# Fitting a nanobody to an AbiEii toxin

The site on this bacterial target, the nucleotidyl transferase AbiEii toxin of a type IV toxin–antitoxin system, poses a problem of mixed chemistry. Aromatic rings and small hydrophobic side chains lie among an arginine and several glutamates, so a binder has to cover oily surface while accommodating charges of both signs. Nothing here is measured: every structure and outcome is a computer prediction.

The target sequence: MHNTIDARIVFGFRGETHSPTATIDLDQLMESGDESPDLHRLLARLNQIDTYSYLYEVMEATPIEFSTPRGLAIECLSDGHFDLQKFIQLWQQQPEFAALHKIAKEHLAIDDLAQHPNIHAALRAAFDAGKQAND

The starting nanobody: EVQLVESGGGLVQAGGSLRLSCAASGSISSKYTAGWYRQAPGKQRVVVASIFPDGDLDYSNSVKGRFTISRDNAKNTVYLQMNSLKPEDTAVYYCWLRQLGEEHYWGQGTQVTVSS

Modelled complex:
């Protein structure tokens, strides 16, 4: 599942309205290894905004407006506020689930692995055994 | 760690004036950007005034010409002079400090209520 969320900051600086916007690739963000990702800095980089500028000082003081969550992010967005820590926790638990869900669908014709906990446990045990064998 | 305490809020008639103060627990040298933002009920916070390390200023269009930000580094205090107040200015006002590349420090806020 591809995890994304749309982000926008709308703020004024020197009489002009600025609205830097991006679709954030949350999988790429998690894979970067940063345990406390700074979404303001990310949005600035994606919009070619210098984080040492006075414009960025005002941008950083302004809340990010989130919308259009996809994947796990759907469960983490409430009333315009994205719970990044909840997303991190869900994402860290998901990599094996996503792989096992694909295997169950392709080989067992199971569309919803969560409804089959015994099969899920067996697939997870096999997956973990395969990781340790690492040939 | 810098702690910030806002004061000077209150109830005022439309057209009136208030002066907000923000006292810092540590030195607020010219290295810091200082500012004020406000949050009206049910709305996201908005930056209304900023003073940058070189003394440059910025105001939102909604307050430009009516509000003046200043700071007194000897007193470790940031001010917001608010003139010609309107009911739309009703909000909790927060000061904030930021040294470039660091997180913001902000206070508990002070309520400003402008009656019509």
């Amino acid at each position: 599942m591809h995890n994304t969320i749309d982000a926008r900051i709308v703020f004024g600086f020197r009489g002009e309205t600025h609205s830097p916007t991006a679709t954030i690739d949350l999988d790429q963000l998690m894979e970067s290894g940063d345990e406390s990702p700074d979404l303001h800095r990310l949005l600035a980089r994606l919009n070619q905004i210098d984080t040492y500028s006075y414009l960025y000082e005002v941008m950083e003081a302004t809340p990010i407006e989130f919308s259009t969550p996809r994947g796990l992010a759907i469960e983490c967005l409430s009333d315009g506020h994205f719970d990044l820590q909840k997303f991190i926790q869900l994402w860290q638990q998901q990599p094996e689930f996503a792989a096992l869900h694909k295997i169950a669908k392709e080989h067992l014709a199971i569309d919803d692995l969560a409804q089959h906990p015994n099969i899920h446990a067996a697939l997870r045990a096999a997956f973990d055994a395969g990781k340790q064998a690492n040939d | 760690e810098v702690q910030l305490v806002e004061s000077g809020g209150g109830l005022v008639q439309a057209g009136g004036s208030l002066r907000l103060s923000c006292a810092a627990s540590g030195s607020i040298s010219s290295k810091y950007t200082a500012g004020w933002y406000r949050q009206a009920p049910g709305k996201q916070r908005v930056v209304v005034a900023s003073i940058f390390p070189d003394g440059d200023l910025d105001y939102s269009n909604s307050v430009k010409g009516r509000f003046t930000i200043s700071r007194d580094n000897a007193k470790n205090t940031v001010y917001l002079q608010m003139n010609s107040l309107k009911p739309e200015d009703t909000a909790v006002y927060y000061c904030w400090l930021r040294q470039l590349g660091e997180e913001h420090y902000w206070g508990q806020g002070t309520q400003v209520t402008v009656s019509s």

Residues are numbered sequentially along each chain, not by an antibody numbering scheme. The starting nanobody is the best design so far until another replaces it.

## The CDRs over the target's strand and helix

What happens when the binder's CDR2 changes from aspartate 58 to tryptophan? The aspartate rests against the target's Phe13 and Arg14 and hydrogen-bonds to the backbone of Arg14. Predicted binding is much weaker, and the model finds no reliable placement for the nanobody. A bulky indole probably cannot fit where a short carboxylate meets the target's main chain.

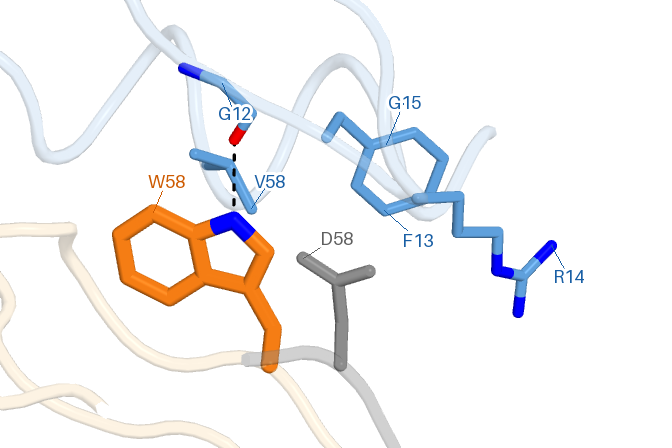
Aspartate 58 to tryptophan near the target's Phe13, Arg14 and Gly15, with the old side chain gray, the new one orange and target residues blue. Only one of the repeated predictions is pictured each time, with dashes for its possible hydrogen bonds; the text counts only contacts that most of the models share.

How does the binder respond to swapping tryptophan 96 to phenylalanine? This CDR3 tryptophan lies against Ala61 in the target's helix. The design is expected to be a weaker binder and is set aside. The phenylalanine still meets Ala61, and the binder's Gln44 gains a contact with the target's Glu65, so the contacts do not explain the loss.

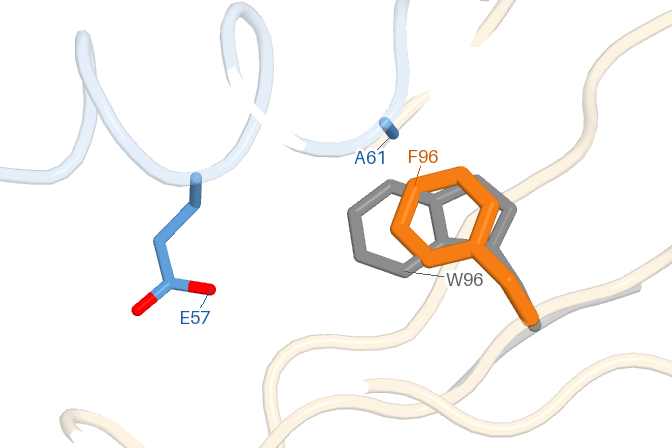
Tryptophan 96 to phenylalanine, beside the target's Glu57 and Ala61.

What about phenylalanine 52 to valine, in the binder's CDR2? The ring lies against the target's Phe13 and Tyr54. Predicted binding is far weaker, with no dependable structure for the complex. Valine is hydrophobic too, but it is probably too short to span the space between these target rings.

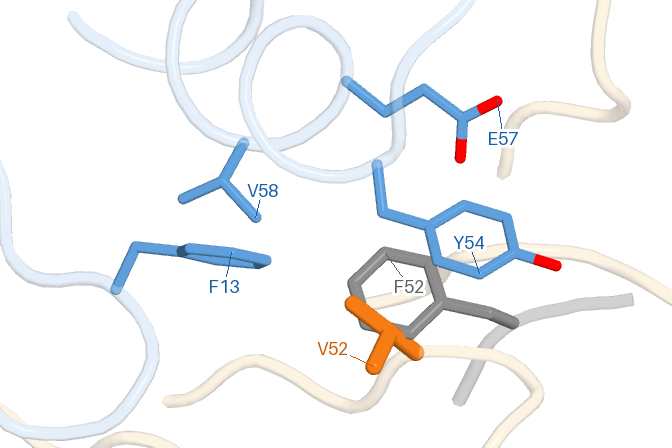
Phenylalanine 52 to valine, among the target's Phe13, Tyr54 and Val58.

What follows from swapping threonine 33 to lysine in the binder's CDR1? The threonine sits against the target's Glu57. This design is expected to be a much weaker binder, and its position on the target becomes uncertain. Although lysine could in principle pair with glutamate, there may be too little room here for a long side chain.

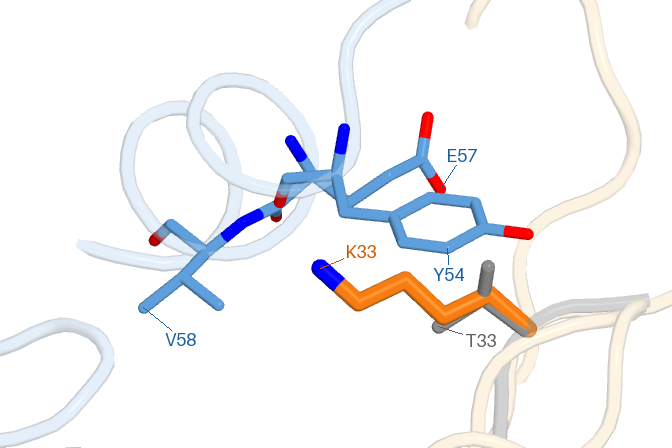
Threonine 33 to lysine, overlaid on the earlier design's pose near the target's Tyr54, Glu57 and Val58.

How does a design fare with both threonine 33 to tyrosine and aspartate 58 to arginine? The binder's threonine contacts the target's Glu57, while its aspartate meets Phe13 and Arg14, including the latter's backbone. Predicted binding is much weaker, and no convincing complex emerges. Tyrosine may crowd the helix, and arginine would bring a positive charge close to the target's Arg14, but the two effects cannot be separated.

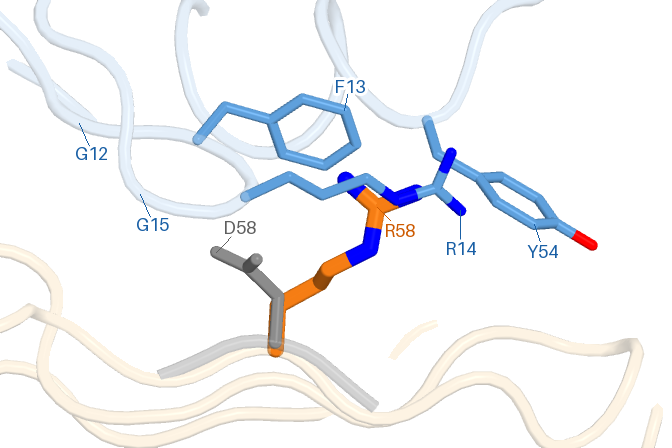
Aspartate 58 to arginine, overlaid on the earlier design's pose near the target's Phe13, Arg14 and Gly15.

What does phenylalanine 52 to leucine do? This swap again replaces the binder ring that touches the target's Phe13 and Tyr54. The result is expected to be a far weaker binder, with no settled way of docking. Leucine is closer in size than valine, which suggests that the flat aromatic shape matters as well as hydrophobic bulk.

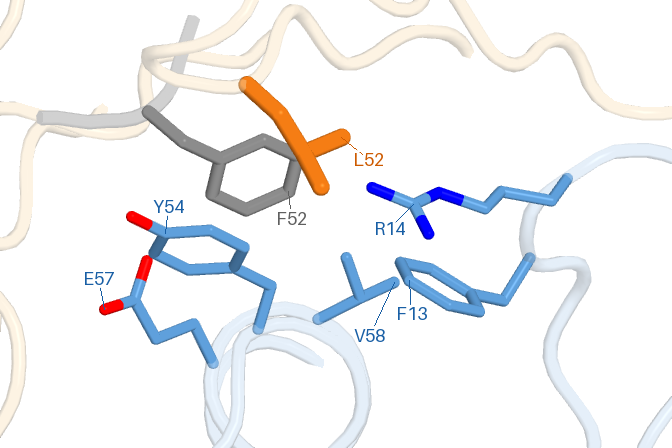
Phenylalanine 52 to leucine, with the target's Phe13, Tyr54 and Val58.

And phenylalanine 52 to arginine, at the same binder contact with the target's Phe13 and Tyr54? Predicted binding is again much weaker, and the model cannot place the nanobody with confidence. Arginine can stack on aromatic rings, but here it would probably bury a charge close to the target's Arg14. The starting nanobody remains the best design so far.

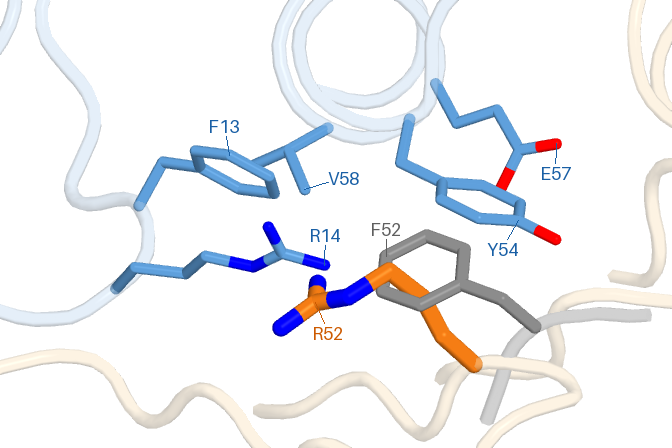
Phenylalanine 52 to arginine, near the target's Phe13, Arg14 and Tyr54.

## The charged rim

What comes of swapping histidine 104 to isoleucine in the binder's CDR3? The histidine hydrogen-bonds to the target's Glu60 and rests against Glu60 and Ala61. Predicted binding is about the same, so the histidine stays. Isoleucine keeps the packing but cannot form the hydrogen bond. Elsewhere, the binder's Gln44 gains a hydrogen bond to the target's Glu65 and Trp106 reaches the target's Ala61, while the binder's Arg45 loses its bond to the Ala61 backbone. These and other small shifts may roughly cancel.

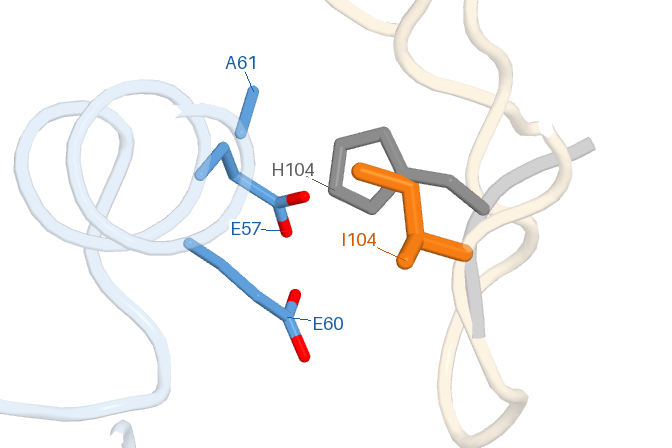
Histidine 104 to isoleucine, beside the target's Glu57, Glu60 and Ala61.

How does aspartate 56 to serine affect the binder's CDR2? The aspartate forms a salt bridge with the target's Arg14. The design is expected to be a stronger binder and becomes the best design so far, so Ser56 is carried forward. Serine hydrogen-bonds to the same arginine, the binder's Phe52 now also reaches the target's Val58, and the backbone of the binder's Asp54 hydrogen-bonds to the target's Tyr54. Removing a charge from a loop that also carries Asp54 and Asp58 may ease repulsion and let it settle more closely.

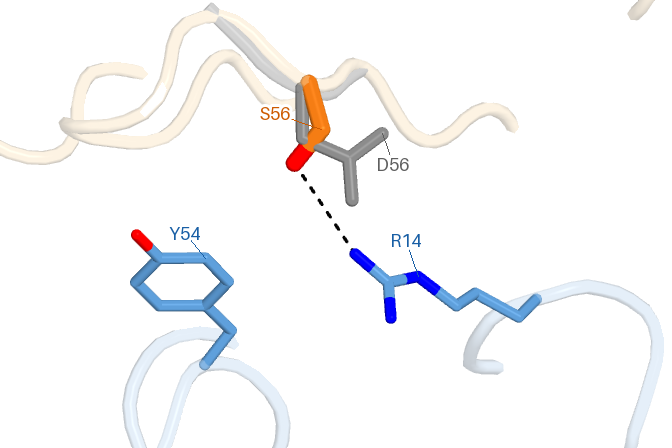
Aspartate 56 to serine, next to the target's Arg14 and Tyr54.

## Around the target's Tyr54

With Ser56 in place, what does phenylalanine 52 to leucine do? The binder's ring now touches the target's Phe13, Tyr54 and Val58. Predicted binding is much weaker than for the best design so far, and no trustworthy complex forms in the model. The need for the ring appears to persist despite the change nearby.

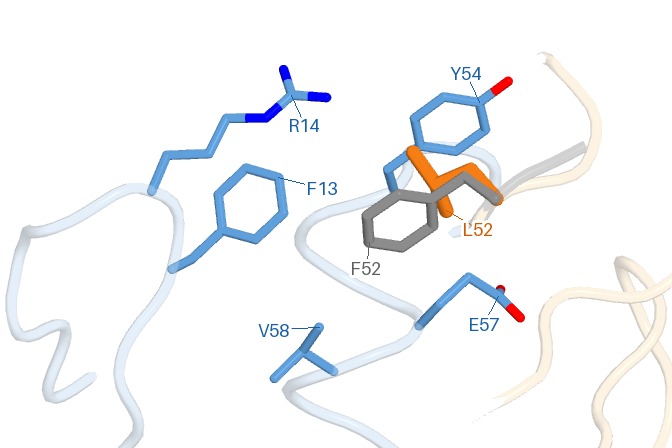
Phenylalanine 52 to leucine, overlaid on the earlier design's pose among the target's Phe13, Tyr54 and Val58.

What happens with leucine 100 to arginine in the binder's CDR3? In the best design so far, the leucine lies against the target's Tyr54 and Glu57. Predicted binding is stronger, and this design takes over, with Arg100 joining Ser56. The arginine itself makes no lasting contact with the target. Instead, the binder's Thr33 trades its packing on the target's Glu57 for a hydrogen bond, and the binder's Tyr37 reaches the target's Ala61. The benefit may be indirect, through a shift in the loop or a better charge match to the acidic helix.

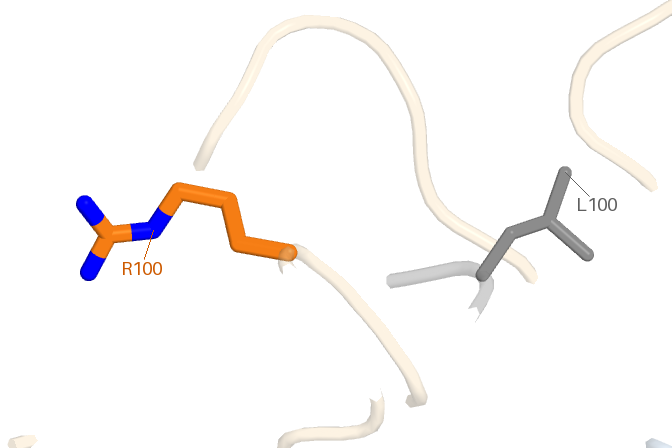
Leucine 100 to arginine, with the old binder overlaid on the new pose and no target residue near enough to draw.

## Paired positions in CDR2 and CDR3

What is the effect of phenylalanine 52 to aspartate together with arginine 98 to phenylalanine? The binder's Phe52 contacts the target's Phe13, Tyr54 and Val58, and its Arg98 forms salt bridges with Glu57 and Glu60. This design is expected to be a much weaker binder than the best design so far. The new aspartate forms a salt bridge with the target's Arg14 and touches Tyr54, but leaves Phe13 and Val58. The new phenylalanine rests on Glu57 with no charge pairing. Losing the ring at 52 is a plausible cause, though either swap could contribute.

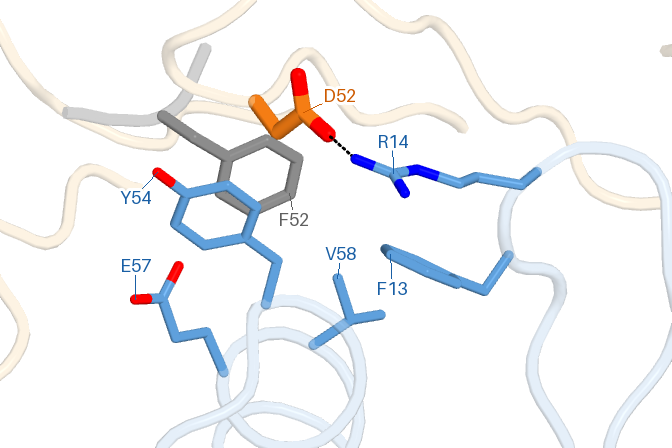
Phenylalanine 52 to aspartate, near the target's Phe13, Arg14, Tyr54 and Val58.

How do serine 50 to arginine and serine 56 to glutamate behave together? In the best design so far, the binder's Ser50 only grazes the target's Val58, and its Ser56 sits lightly by Arg14 and Tyr54. Predicted binding is far weaker, with no clear docking arrangement. Arginine may be too large for the gap, and glutamate returns a negative charge to position 56, but neither is tested alone.

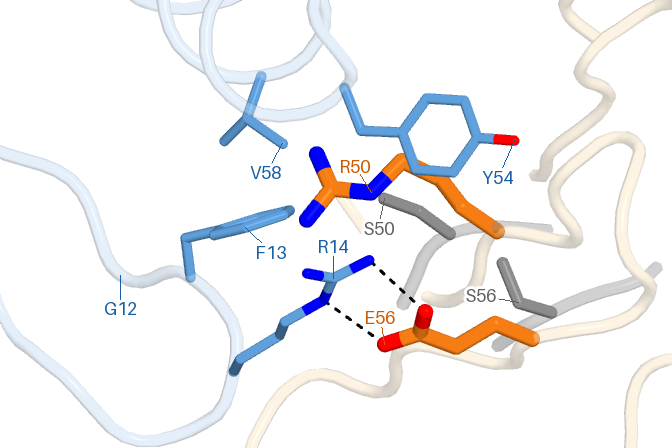
Serine 50 to arginine and serine 56 to glutamate, with the target's Phe13, Arg14, Tyr54 and Val58.

What about phenylalanine 52 to tyrosine combined with aspartate 54 to serine? The binder's ring meets the target's Phe13, Tyr54 and Val58, while its Asp54 lies against the target's Tyr54 and hydrogen-bonds to it through the backbone. The pair gives what is expected to be a much weaker binder, whose placement is unreliable. The added hydroxyl may fit poorly among hydrophobic neighbors, or the loop may depend on the aspartate for its shape.

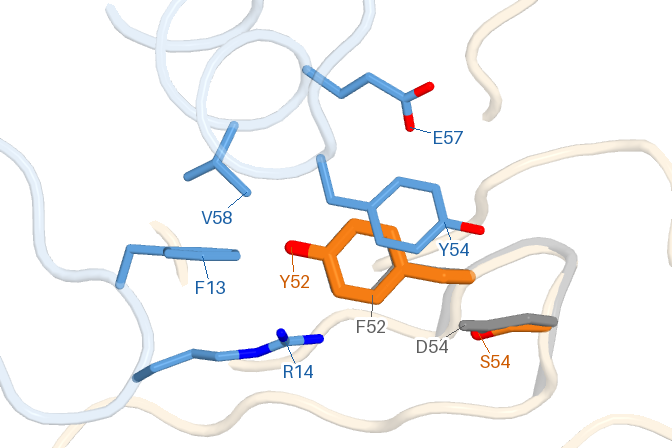
Phenylalanine 52 to tyrosine and aspartate 54 to serine, overlaid on the earlier design's pose near the target's Phe13, Tyr54 and Val58.

What results from phenylalanine 52 to leucine plus glutamate 102 to arginine? The binder's Phe52 sits against the target's Phe13, Tyr54 and Val58. Its Glu102 forms a salt bridge with the target's Arg41 but also lies near the like charges of Asp38 and Glu60. Predicted binding is much weaker, and the model settles on no credible complex. Leucine alone has a similar effect in earlier designs, so this says little about Arg102.

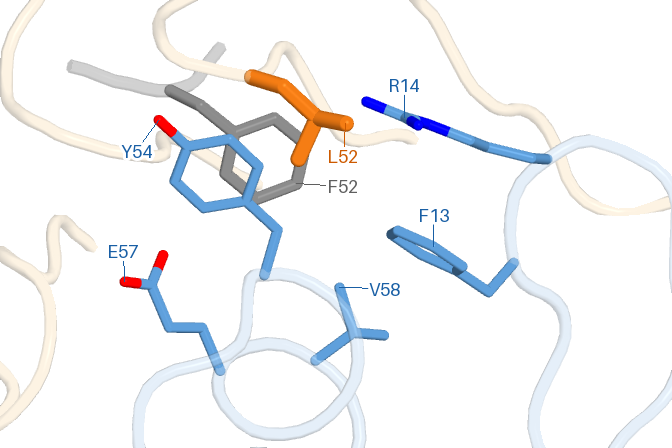
Phenylalanine 52 to leucine, beside the target's Phe13, Tyr54 and Val58.

How does a design with tryptophan 96 to histidine and arginine 98 to histidine compare? The binder's Trp96 now rests on the target's Glu57 and Ala61, and its Arg98 forms salt bridges with Glu57 and Glu60. It is expected to be a stronger binder than the best design so far, and both swaps are kept. His96 only brushes Ala61, while His98 lies against Glu57 and hydrogen-bonds to it. The binder's Arg100 now reaches the target's Tyr52, and its Glu102 moves away from the target's Glu60 and Arg41. Smaller polar rings may let CDR3 sit more comfortably along the helix, though neither swap can be credited alone.

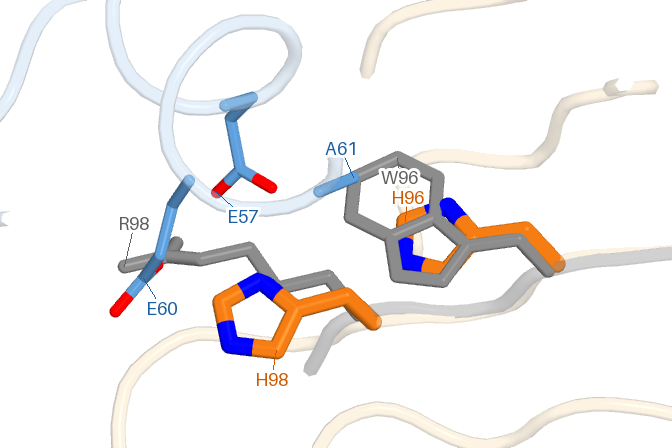
Tryptophan 96 to histidine and arginine 98 to histidine, facing the target's Glu57, Glu60 and Ala61.

## The whole interface

The best design overall carries Ser56, His96, His98 and Arg100. Its predicted binding is much stronger than that of the starting nanobody, and the interface is modelled with confidence.

Its sequence: EVQLVESGGGLVQAGGSLRLSCAASGSISSKYTAGWYRQAPGKQRVVVASIFPDGSLDYSNSVKGRFTISRDNAKNTVYLQMNSLKPEDTAVYYCHLHQRGEEHYWGQGTQVTVSS

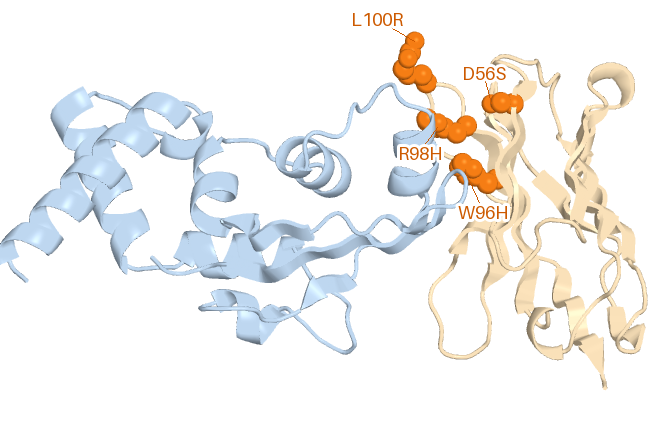
The final complex, with the target pale blue, the binder pale orange and the side chains that differ from the start as orange spheres.

The predictions favor a binder anchored by phenylalanine at 52, set against the target's Phe13, Tyr54 and Val58. Around it, they favor keeping aspartate at 58 for the backbone of the target's Arg14, and a small, neutral serine at 56 for a hydrogen bond to that arginine. The binder's Pro53 and Asp54 cover the target's Tyr54, while its framework residues Tyr37, Gln44, Arg45, Val47 and Trp106 line the stretch from the target's Val58 to Pro63.

Along the acidic helix, the predictions favor histidines at binder positions 96 and 98 as a pair, with arginine at 100. Position 104 tolerates either histidine or isoleucine. They disfavor giving up the ring at 52, putting large side chains at 33 or 58, and placing phenylalanine at 96. A salt bridge is no guarantee of stronger predicted binding here, since the best design has neutral hydrogen bonds to the target's Arg14 and Glu57 where the start has charge pairs.